The target was a DNA ligase D 3'-phosphoesterase domain-containing protein from Alphaproteobacteria.

Target sequence, possibly a single domain of that protein: MGLIYSVQKHAARRLHYDLRLELGGVLRSWAITRGPSLVAGEKRLAVEVPDHGLDYAGYEGVIGAGQYGAGVVLLWDRGTWEPEGDAAAALAAGSLGFILAGEKLTGRWHLRRMKPRSRERRPSWLLIKSEDAAARPPGAPDILEEQPRSVLTGRSVEDIAAAAP

Starting minibinder sequence: GLSDEEIARLLGITEREVRRLERRAEELGVSREIFARLAVALAAEDDEAFIRQFAGIDDEEAERVHELLYAMFMVYVEGIDGEV

Modelled complex:
């Protein structure tokens, strides 16, 4: 019974990647402007966004104009995640280490909140790949360019847009 | 400092959107200098700049800066105009 993990590539006004981590019956969610990096220690801005319902984790399609999240949504990665320790306490403390078992992203990762440590609003975090066998050296091919397509259908953003009714 | 036109060009948003974000910054008590640095960091994809911005400020100010960054992010990536 693994906790649901996904990354949705979202072609909105600007392309970004939405990280979804199941915890407490919802998808805790972060929008990552530049997407995840496999270079160990590289910090990627992760803006915390509202929780999503679990059914959304596997969504791929087009969301109509005028709605929050409008644009093309592509299921870029999926799998399970495992927190290192108590996930709820770690998120409250602003420092969550975890393991991904995705089709594209694996190994150890970290979400670290920028000040303040406690929060009542949507703080900004940093998504960081930890040093392990899944990390890549600086200058390695960018996985986002290397593997741009949906893990569900093999489609690109352009394919999904073109197929929309 | 950067002009409204320069910030709009950096972020690929309208000057009207820039002025709305500036009003949001003023309402939050976040300086225009911080707003401009956040805009440069977003445009340059310089995630380390966000870390530097939060260094040396207290928790109350940091919460306000995060709220501004969220508003800027929503305009920048989603095109949602307004205070979310």
């Amino acid at each position: 019974m693994g906790l649901i993990y996904s990354v949705q590539k979202h072609a909105a006004r600007r392309l970004h990647y939405d990280l979804r981590l199941e915890l407490g019956g919802v998808l805790r969610s972060w929008a990552i402007t530049r997407g995840p990096s496999l270079v160990a220690g590289e910090k990627r801005l992760a803006v915390e966004v509202p929780d999503h319902g679990l059914d959304y984790a596997g969504y791929e399609g087009v969301i109509g104009a005028g709605q929050y999240g409008a644009g093309v949504v592509l299921l870029w990665d999926r799998g399970t995640w495992e927190p290192e320790g108590d996930a709820a306490a770690a998120l409250a403390a602003g420092s969550l280490g975890f393991i991904l078992a995705g089709e594209k992203l694996t190994g150890r990762w970290h979400l670290r909140r920028m000040k303040p440590r406690s929060r009542e609003r949507r703080p900004s975090w940093l998504l960081i790949k930890s040093e392990d066998a899944a990390a890549r050296p600086p200058g390695a091919p960018d996985i986002l360019e290397e593997q741009p397509r949906s893990v569900l259908t093999g489609r690109s953003v352009e394919d999904i847009a073109a197929a929309a009714p | 400092g950067l002009s409204d036109e320069e910030i709009a060009r950096l972020l690929g948003i309208t000057e009207r959107e820039v002025r709305r974000l500036e009003r949001r910054a003023e309402e939050l008590g976040v300086s225009r200098e911080i707003f401009a640095r956040l805009a440069v960091a977003l445009a340059a994809e310089d995630d380390e700049a966000f870390i530097r911005q939060f260094a040396g400020i207290d928790d109350e100010e940091a919460e306000r800066v995060h709220e501004l960054l969220y508003a800027m992010f929503m305009v920048y990536v989603e095109g949602i105009d307004g205070e979310v």

All structures and effects on binding described here were predicted by a model, and none was measured in a laboratory.

## Round 1: position 63

Glutamate 63, in the binder's fifth helix, was changed to aspartate, at a large predicted loss. Glu63 had rested against the target's Pro116, whereas the variant could not be placed on the target with confidence. Aspartate keeps the charge but is shorter and less suited to a helix, either of which may have mattered. The starting design remained the parent sequence.

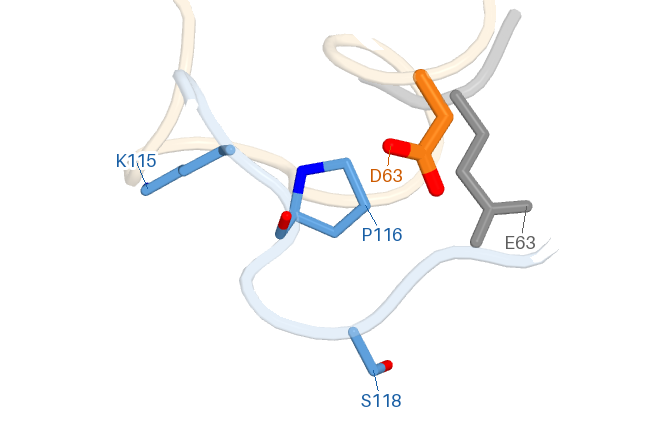
Glutamate 63 to aspartate, laid onto the earlier design's pose, with the old side chain gray, the new one orange and the target's Lys115, Pro116 and Ser118 blue. Throughout, dashed lines are the polar contacts of just the one model drawn; the text goes by what most predictions agree on, which may be fewer bonds.

## Round 2: position 45

Changing glutamate 45 to aspartate, in a binder loop, made the design more likely to bind, by the model. Both residues lay against the target's Arg34 and hydrogen bonded to it through their backbone, so the contacts did not explain the gain. The variant became the parent sequence.

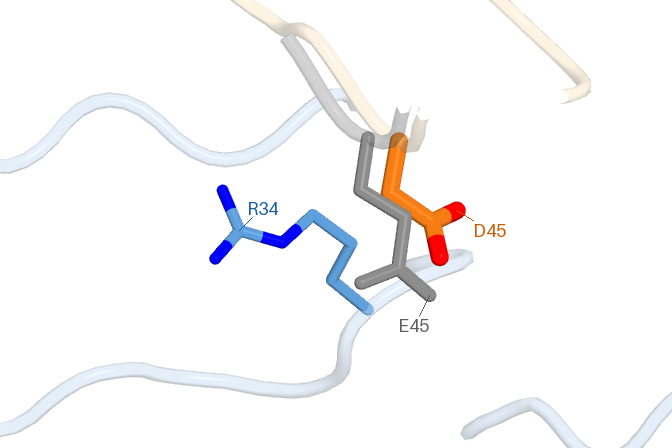
Glutamate 45 to aspartate, beside the target's Arg34.

## Round 3: positions 63 and 77

Two substitutions came together in the fifth helix, glutamate 63 to lysine and valine 77 to tyrosine. The pair was predicted to be advantageous. Lys63 stayed against the target's Pro116 and exchanged Arg119 for Glu120, a neighbour of complementary charge.

Tyr77 preserved valine's backbone hydrogen bonds to the target's Arg13 and Arg14 and its contact with His16, while the larger side chain also lay against Arg14 and Thr33. The ring may have filled this surface better, although this round alone could not separate the substitutions. Both were carried forward.

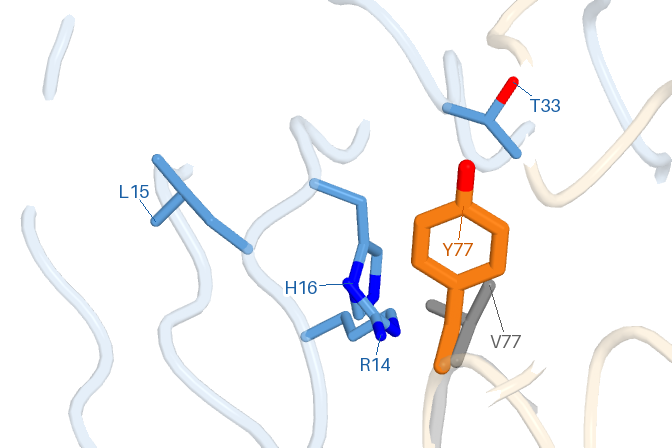
Valine 77 to tyrosine, among the target's Arg14, Leu15, His16 and Thr33.

## Round 4: position 69

The substitution of leucine 69 to phenylalanine, midway along the fifth helix, was predicted to be tolerated, with no clear gain. Leucine had only grazed the target's Leu45 and Ser124, and the ring made fuller contact with Leu45. The binder's Phe50 and Ile51 gained contact with the target's Met114, but its Asp47 drew away from Arg34 and Arg44. These shifts may have cancelled out, and Leu69 was kept.

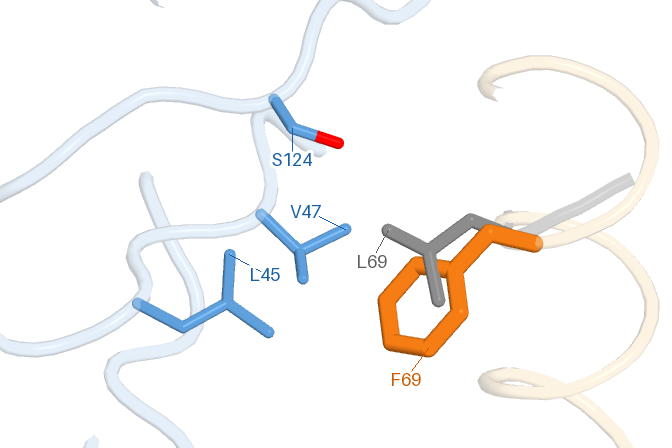
Leucine 69 to phenylalanine, near the target's Leu45, Val47 and Ser124.

## Round 5: positions 70 and 77

This round changed tyrosine 70 to glutamine and tyrosine 77 to histidine, both in the fifth helix. The variant scored below the parent sequence and was set aside. Tyr70 had leaned on the target's Val49 and Arg122, and glutamine replaced those contacts with a hydrogen bond to the backbone of Glu48. His77 retained the same partners as Tyr77. Lost aromatic surface at position 70 was a plausible cause, but an effect of the smaller ring at 77 could not be excluded.

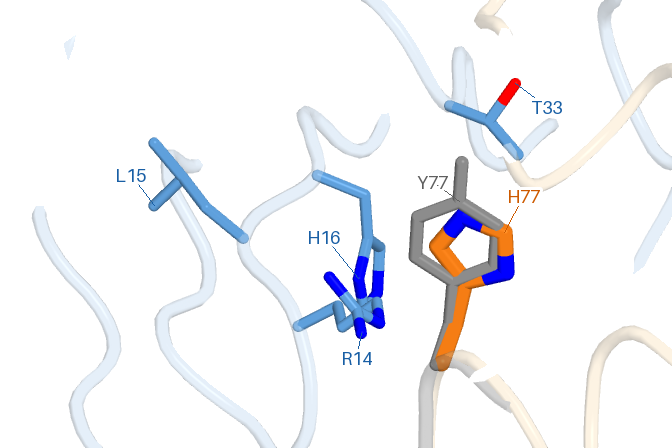
Tyrosine 77 to histidine, with the target's Arg14, Leu15, His16 and Thr33.

## Round 6: position 50

In the fourth helix, phenylalanine 50 to arginine was predicted to be highly damaging. Either side chain touched the target's Leu45, and the variant even gained a salt bridge from the binder's Asp45 to the target's Arg34. The difficulty probably lay in the chemistry of the contact: a phenyl ring suits a leucine neighbour, whereas a charged group is costly to withdraw from water. Phe50 stayed.

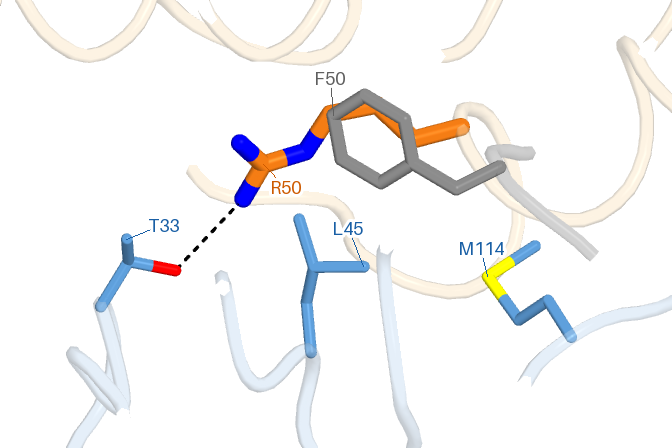
Phenylalanine 50 to arginine, near the target's Thr33, Leu45 and Met114.

## Round 7: position 47

Aspartate 47 to arginine reversed a charge in the fourth helix and brought a predicted loss. Asp47 had nestled against the target's Arg34, Arg44 and Leu45, hydrogen bonding to the Leu45 backbone. Arginine instead formed a salt bridge with the target's Glu42 and a hydrogen bond to the Lys43 backbone, but put its positive charge close to Arg44. That repulsion and the lost bond to Leu45 may have outweighed the new interactions. The parent sequence was unchanged.

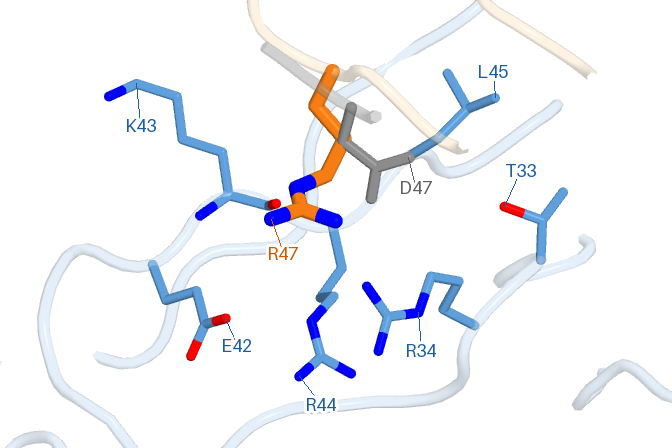
Aspartate 47 to arginine, among the target's Arg34, Glu42, Lys43, Arg44 and Leu45.

## Round 8: positions 59 and 73

Aspartate 59 to tyrosine was combined with phenylalanine 73 to glutamate, both in the fifth helix. By the model, this design was far less likely to bind, and it was dropped. Asp59 had touched the target's Pro116, while Phe73 had covered a patch formed by His16, Ala31, Thr33, Val47 and Val49. The variant had no reliable placement from which to read new contacts. A carboxylate would be expected to suit that largely nonpolar patch poorly, though Tyr59 may also have contributed.

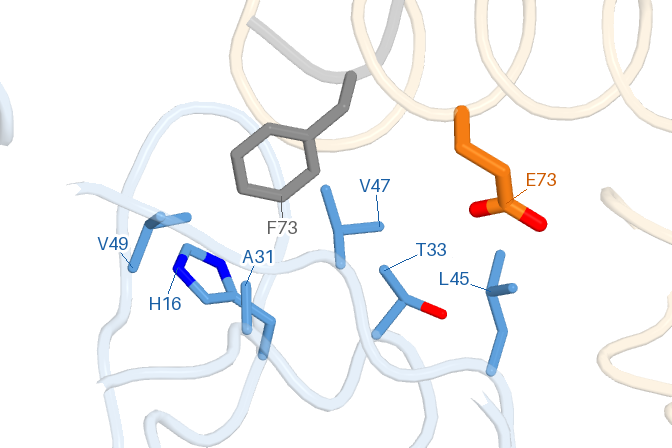
Phenylalanine 73 to glutamate, with the target's His16, Ala31, Thr33, Leu45, Val47 and Val49.

## Round 9: positions 47 and 75

Aspartate 47 to glutamate in the fourth helix, together with valine 75 to glutamine in the fifth, scored far below the parent sequence. Glu47 kept the hydrogen bond to the target's Leu45 backbone and formed a salt bridge with Arg34, and Gln75 kept valine's backbone bond to the target's Arg13. Elsewhere, the binder's Ile51, Tyr70 and Phe73 lost touch with the target's Lys43, Val49 and His16, respectively. These modest shifts did not readily explain so large a predicted loss. Neither substitution was retained.

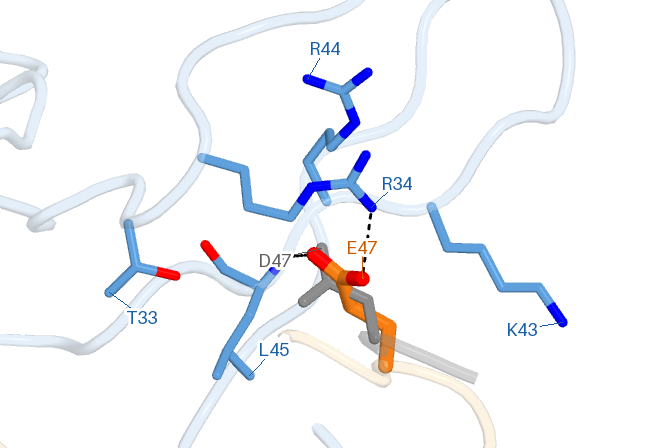
Aspartate 47 to glutamate, beside the target's Arg34, Lys43, Arg44 and Leu45.

## Round 10: position 66

Histidine 66 to serine, in the fifth helix, gave a predicted gain. Histidine had sat against the target's Pro123 and Ser124 and hydrogen bonded to the backbones of Lys115 and Ser124. Serine bonded to Glu120 and Ser124 instead, while the binder's Phe50 and Phe54 gained contact with the target's Met114 and Ser124, respectively. A smaller polar side chain may have let this part of the target settle closer to those rings. Ser66 joined the parent sequence.

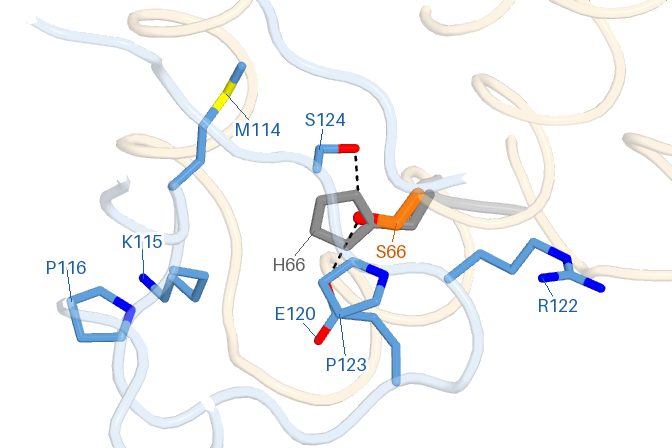
Histidine 66 to serine, among the target's Met114, Lys115, Glu120, Pro123 and Ser124.

## Round 11: positions 56 and 74

Glycine 56 to glutamate in the fourth helix and methionine 74 to arginine in the fifth were together predicted to be neutral. Position 56 had no lasting target contact in either form. Met74 had lain against the target's Tyr68, which arginine only brushed, and the binder's Glu78 lost its hydrogen bonds to the target's His10 and His16. These contacts seemed dispensable, but without a gain the pair was not adopted.

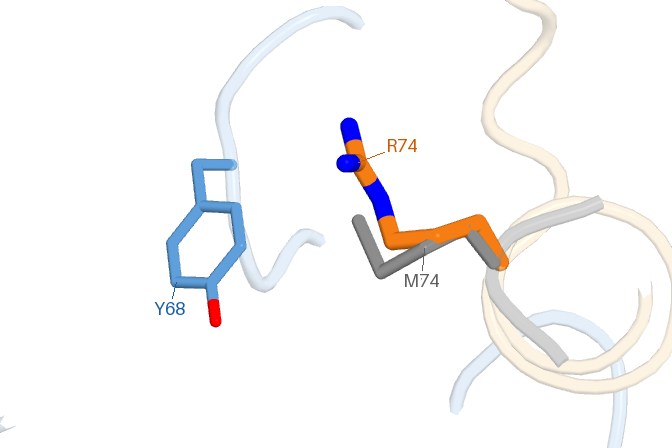
Methionine 74 to arginine, next to the target's Tyr68.

## Round 12: position 62

With alanine 62 changed to glutamate in the fifth helix, the design was less likely to bind, by the model. Glu62 kept alanine's contact with the target's Lys115 and added a hydrogen bond to Ser118. However, the binder's Ser66 lost its hold on the target's Glu120. The longer side chain may have disturbed the fit of this target loop, gaining one bond at the expense of another. Ala62 was kept.

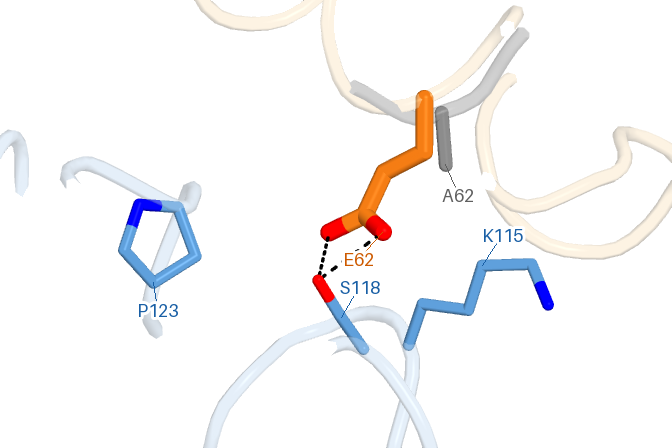
Alanine 62 to glutamate, near the target's Lys115, Ser118 and Pro123.

## Round 13: position 81

Aspartate 81 to glutamate, in the binder's C-terminal loop, scored about level with the parent sequence. Neither residue engaged the target consistently, so a slightly longer side chain of the same charge presumably had little to alter. Asp81 remained.

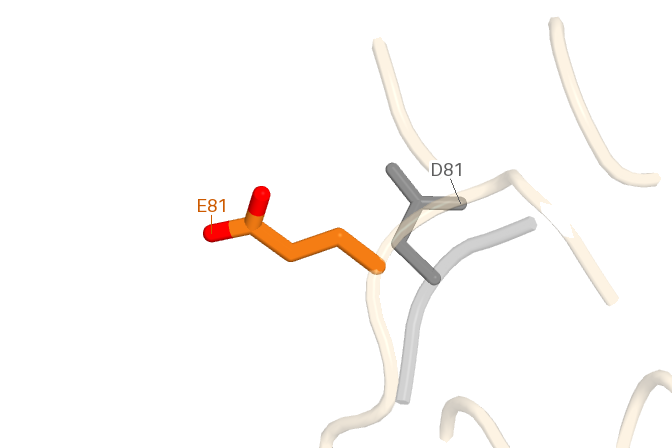
Aspartate 81 to glutamate, with no target residue close enough to be drawn.

## Round 14: positions 17 and 58

Glutamate 17 to glutamine, in the second helix, was paired with aspartate 58 to tyrosine, in the loop before the fifth. The result was a large predicted loss. Gln17 gave up the salt bridge to the target's Arg13, and the binder's Leu11 switched its backbone hydrogen bond from Arg14 to Arg13. Where Asp58 had scarcely reached the target's Lys115, tyrosine lay against Met114 and Lys115 and hydrogen bonded to Glu120, while the binder's Phe50 lost Met114. Either the missing charge or the added bulk could have been responsible, and both substitutions were discarded.

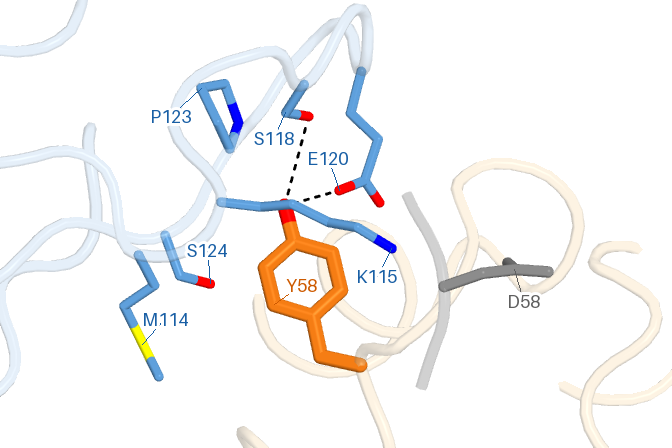
Aspartate 58 to tyrosine, with the old binder laid onto the new pose, near the target's Met114, Lys115 and Glu120.

## Round 15: positions 62 and 73

Alanine 62 to glutamine and phenylalanine 73 to tryptophan enlarged two side chains of the fifth helix, a combination predicted to be severely damaging. Gln62 still touched the target's Lys115. Trp73 stayed against the target's His16, Ala31 and Val47 and hydrogen bonded to Thr33. Farther away, the binder's Ile13, Phe50 and Asp59 parted from the target's Arg13, Met114 and Arg117, respectively. Extra bulk at either position may have shifted the binder's seating. The parent sequence stood.

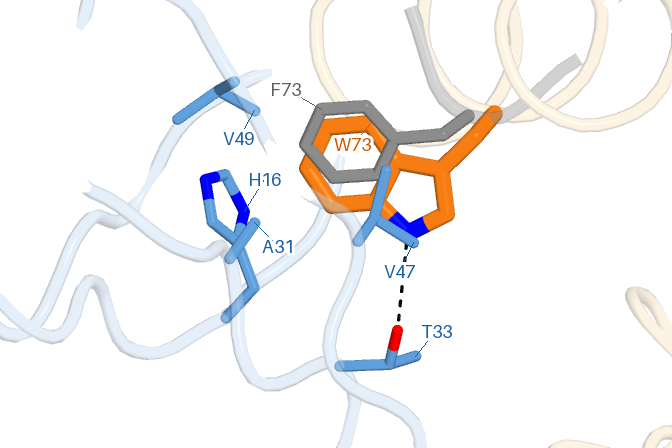
Phenylalanine 73 to tryptophan, with the target's His16, Ala31, Thr33, Val47 and Val49.

## Round 16: position 63

Lysine 63 to glutamate restored the starting residue in the fifth helix, with no clear predicted gain or loss. Lysine had rested on the target's Glu120, which glutamate hardly touched. Charge here thus seemed to matter little, at least alongside Ser66, which pointed to Tyr77 as the likelier source of the gain in round 3. Lysine and glutamate are both longer and better helix formers than the aspartate of round 1. Lys63 was retained.

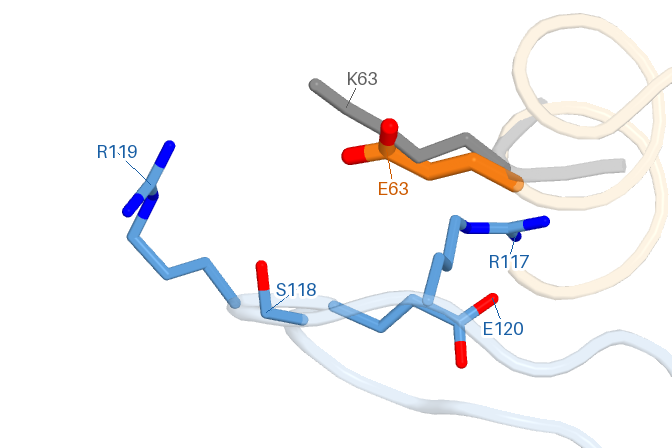
Lysine 63 to glutamate, beside the target's Arg117, Ser118, Arg119 and Glu120.

## Round 17: positions 13 and 78

Isoleucine 13 to alanine, in a loop, and glutamate 78 to leucine, in the fifth helix, were predicted to be tolerated as a pair, without advantage. Alanine kept only a trace of isoleucine's contact with the target's Arg13. Leu78 still met the target's Tyr68 but could not hydrogen bond to His10 and His16 as glutamate had. It also removed a negative charge from beside the target's Asp18, which may have offset those losses. Neither substitution was carried forward.

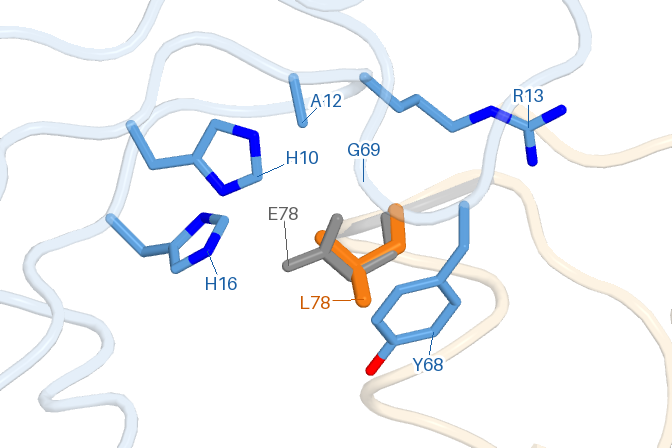
Glutamate 78 to leucine, near the target's His10, Arg13, His16 and Tyr68.

## Round 18: position 45

Aspartate 45 to glutamine, in the loop before the fourth helix, left the design about as likely to bind, by the model. Both residues lay against the target's Arg34, suggesting that this contact did not require a negative charge. Asp45 stayed in the parent sequence.

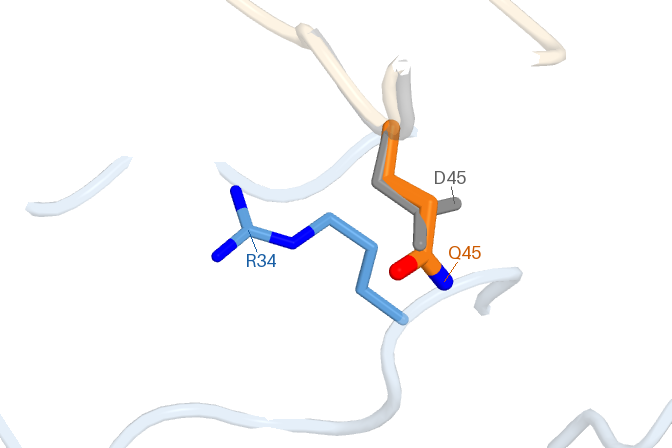
Aspartate 45 to glutamine, beside the target's Arg34.

## The resulting design and what the target favored

The best design overall emerged from round 10. It combined glutamate 45 to aspartate, glutamate 63 to lysine, histidine 66 to serine and valine 77 to tyrosine. By the model, it was far more likely to bind than the starting design, and its interface was predicted with confidence.

Final sequence: GLSDEEIARLLGITEREVRRLERRAEELGVSREIFARLAVALAADDDEAFIRQFAGIDDEEAKRVSELLYAMFMVYYEGIDGEV

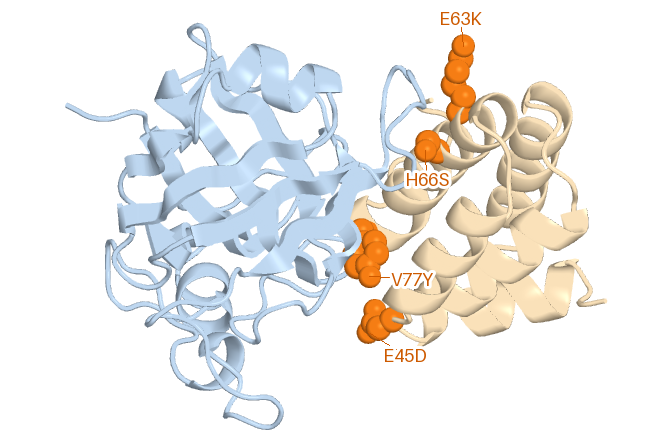
The whole final complex, with the target pale blue, the binder pale orange and the side chains that differ from the start as orange spheres.

The predictions favored an interface carried by aromatic binder residues: Phe50 against the target's Leu45 and Met114, Tyr70 against Val49 and Arg122, and Phe73 over His16, Ala31, Thr33 and Val47. The binder's Tyr77 added a ring beside its backbone bonds to the target's Arg13 and Arg14. Of these binder positions, only 50 was tested alone.

Around that core, the model preferred aspartate at binder position 47, facing the target's Arg34, Arg44 and Leu45 backbone, and possibly an acid at 17 for the target's Arg13. Along the target's stretch from Lys115 to Ser124, it favored a small alanine at binder position 62, a small hydrogen-bonding serine at 66, and a long side chain of either charge at 63.

The predictions argued against arginine at binder positions 47 and 50, glutamate at 62 and aspartate at 63. With less certainty, because the substitutions came in pairs, they also argued against a negative charge or a larger ring in place of Phe73.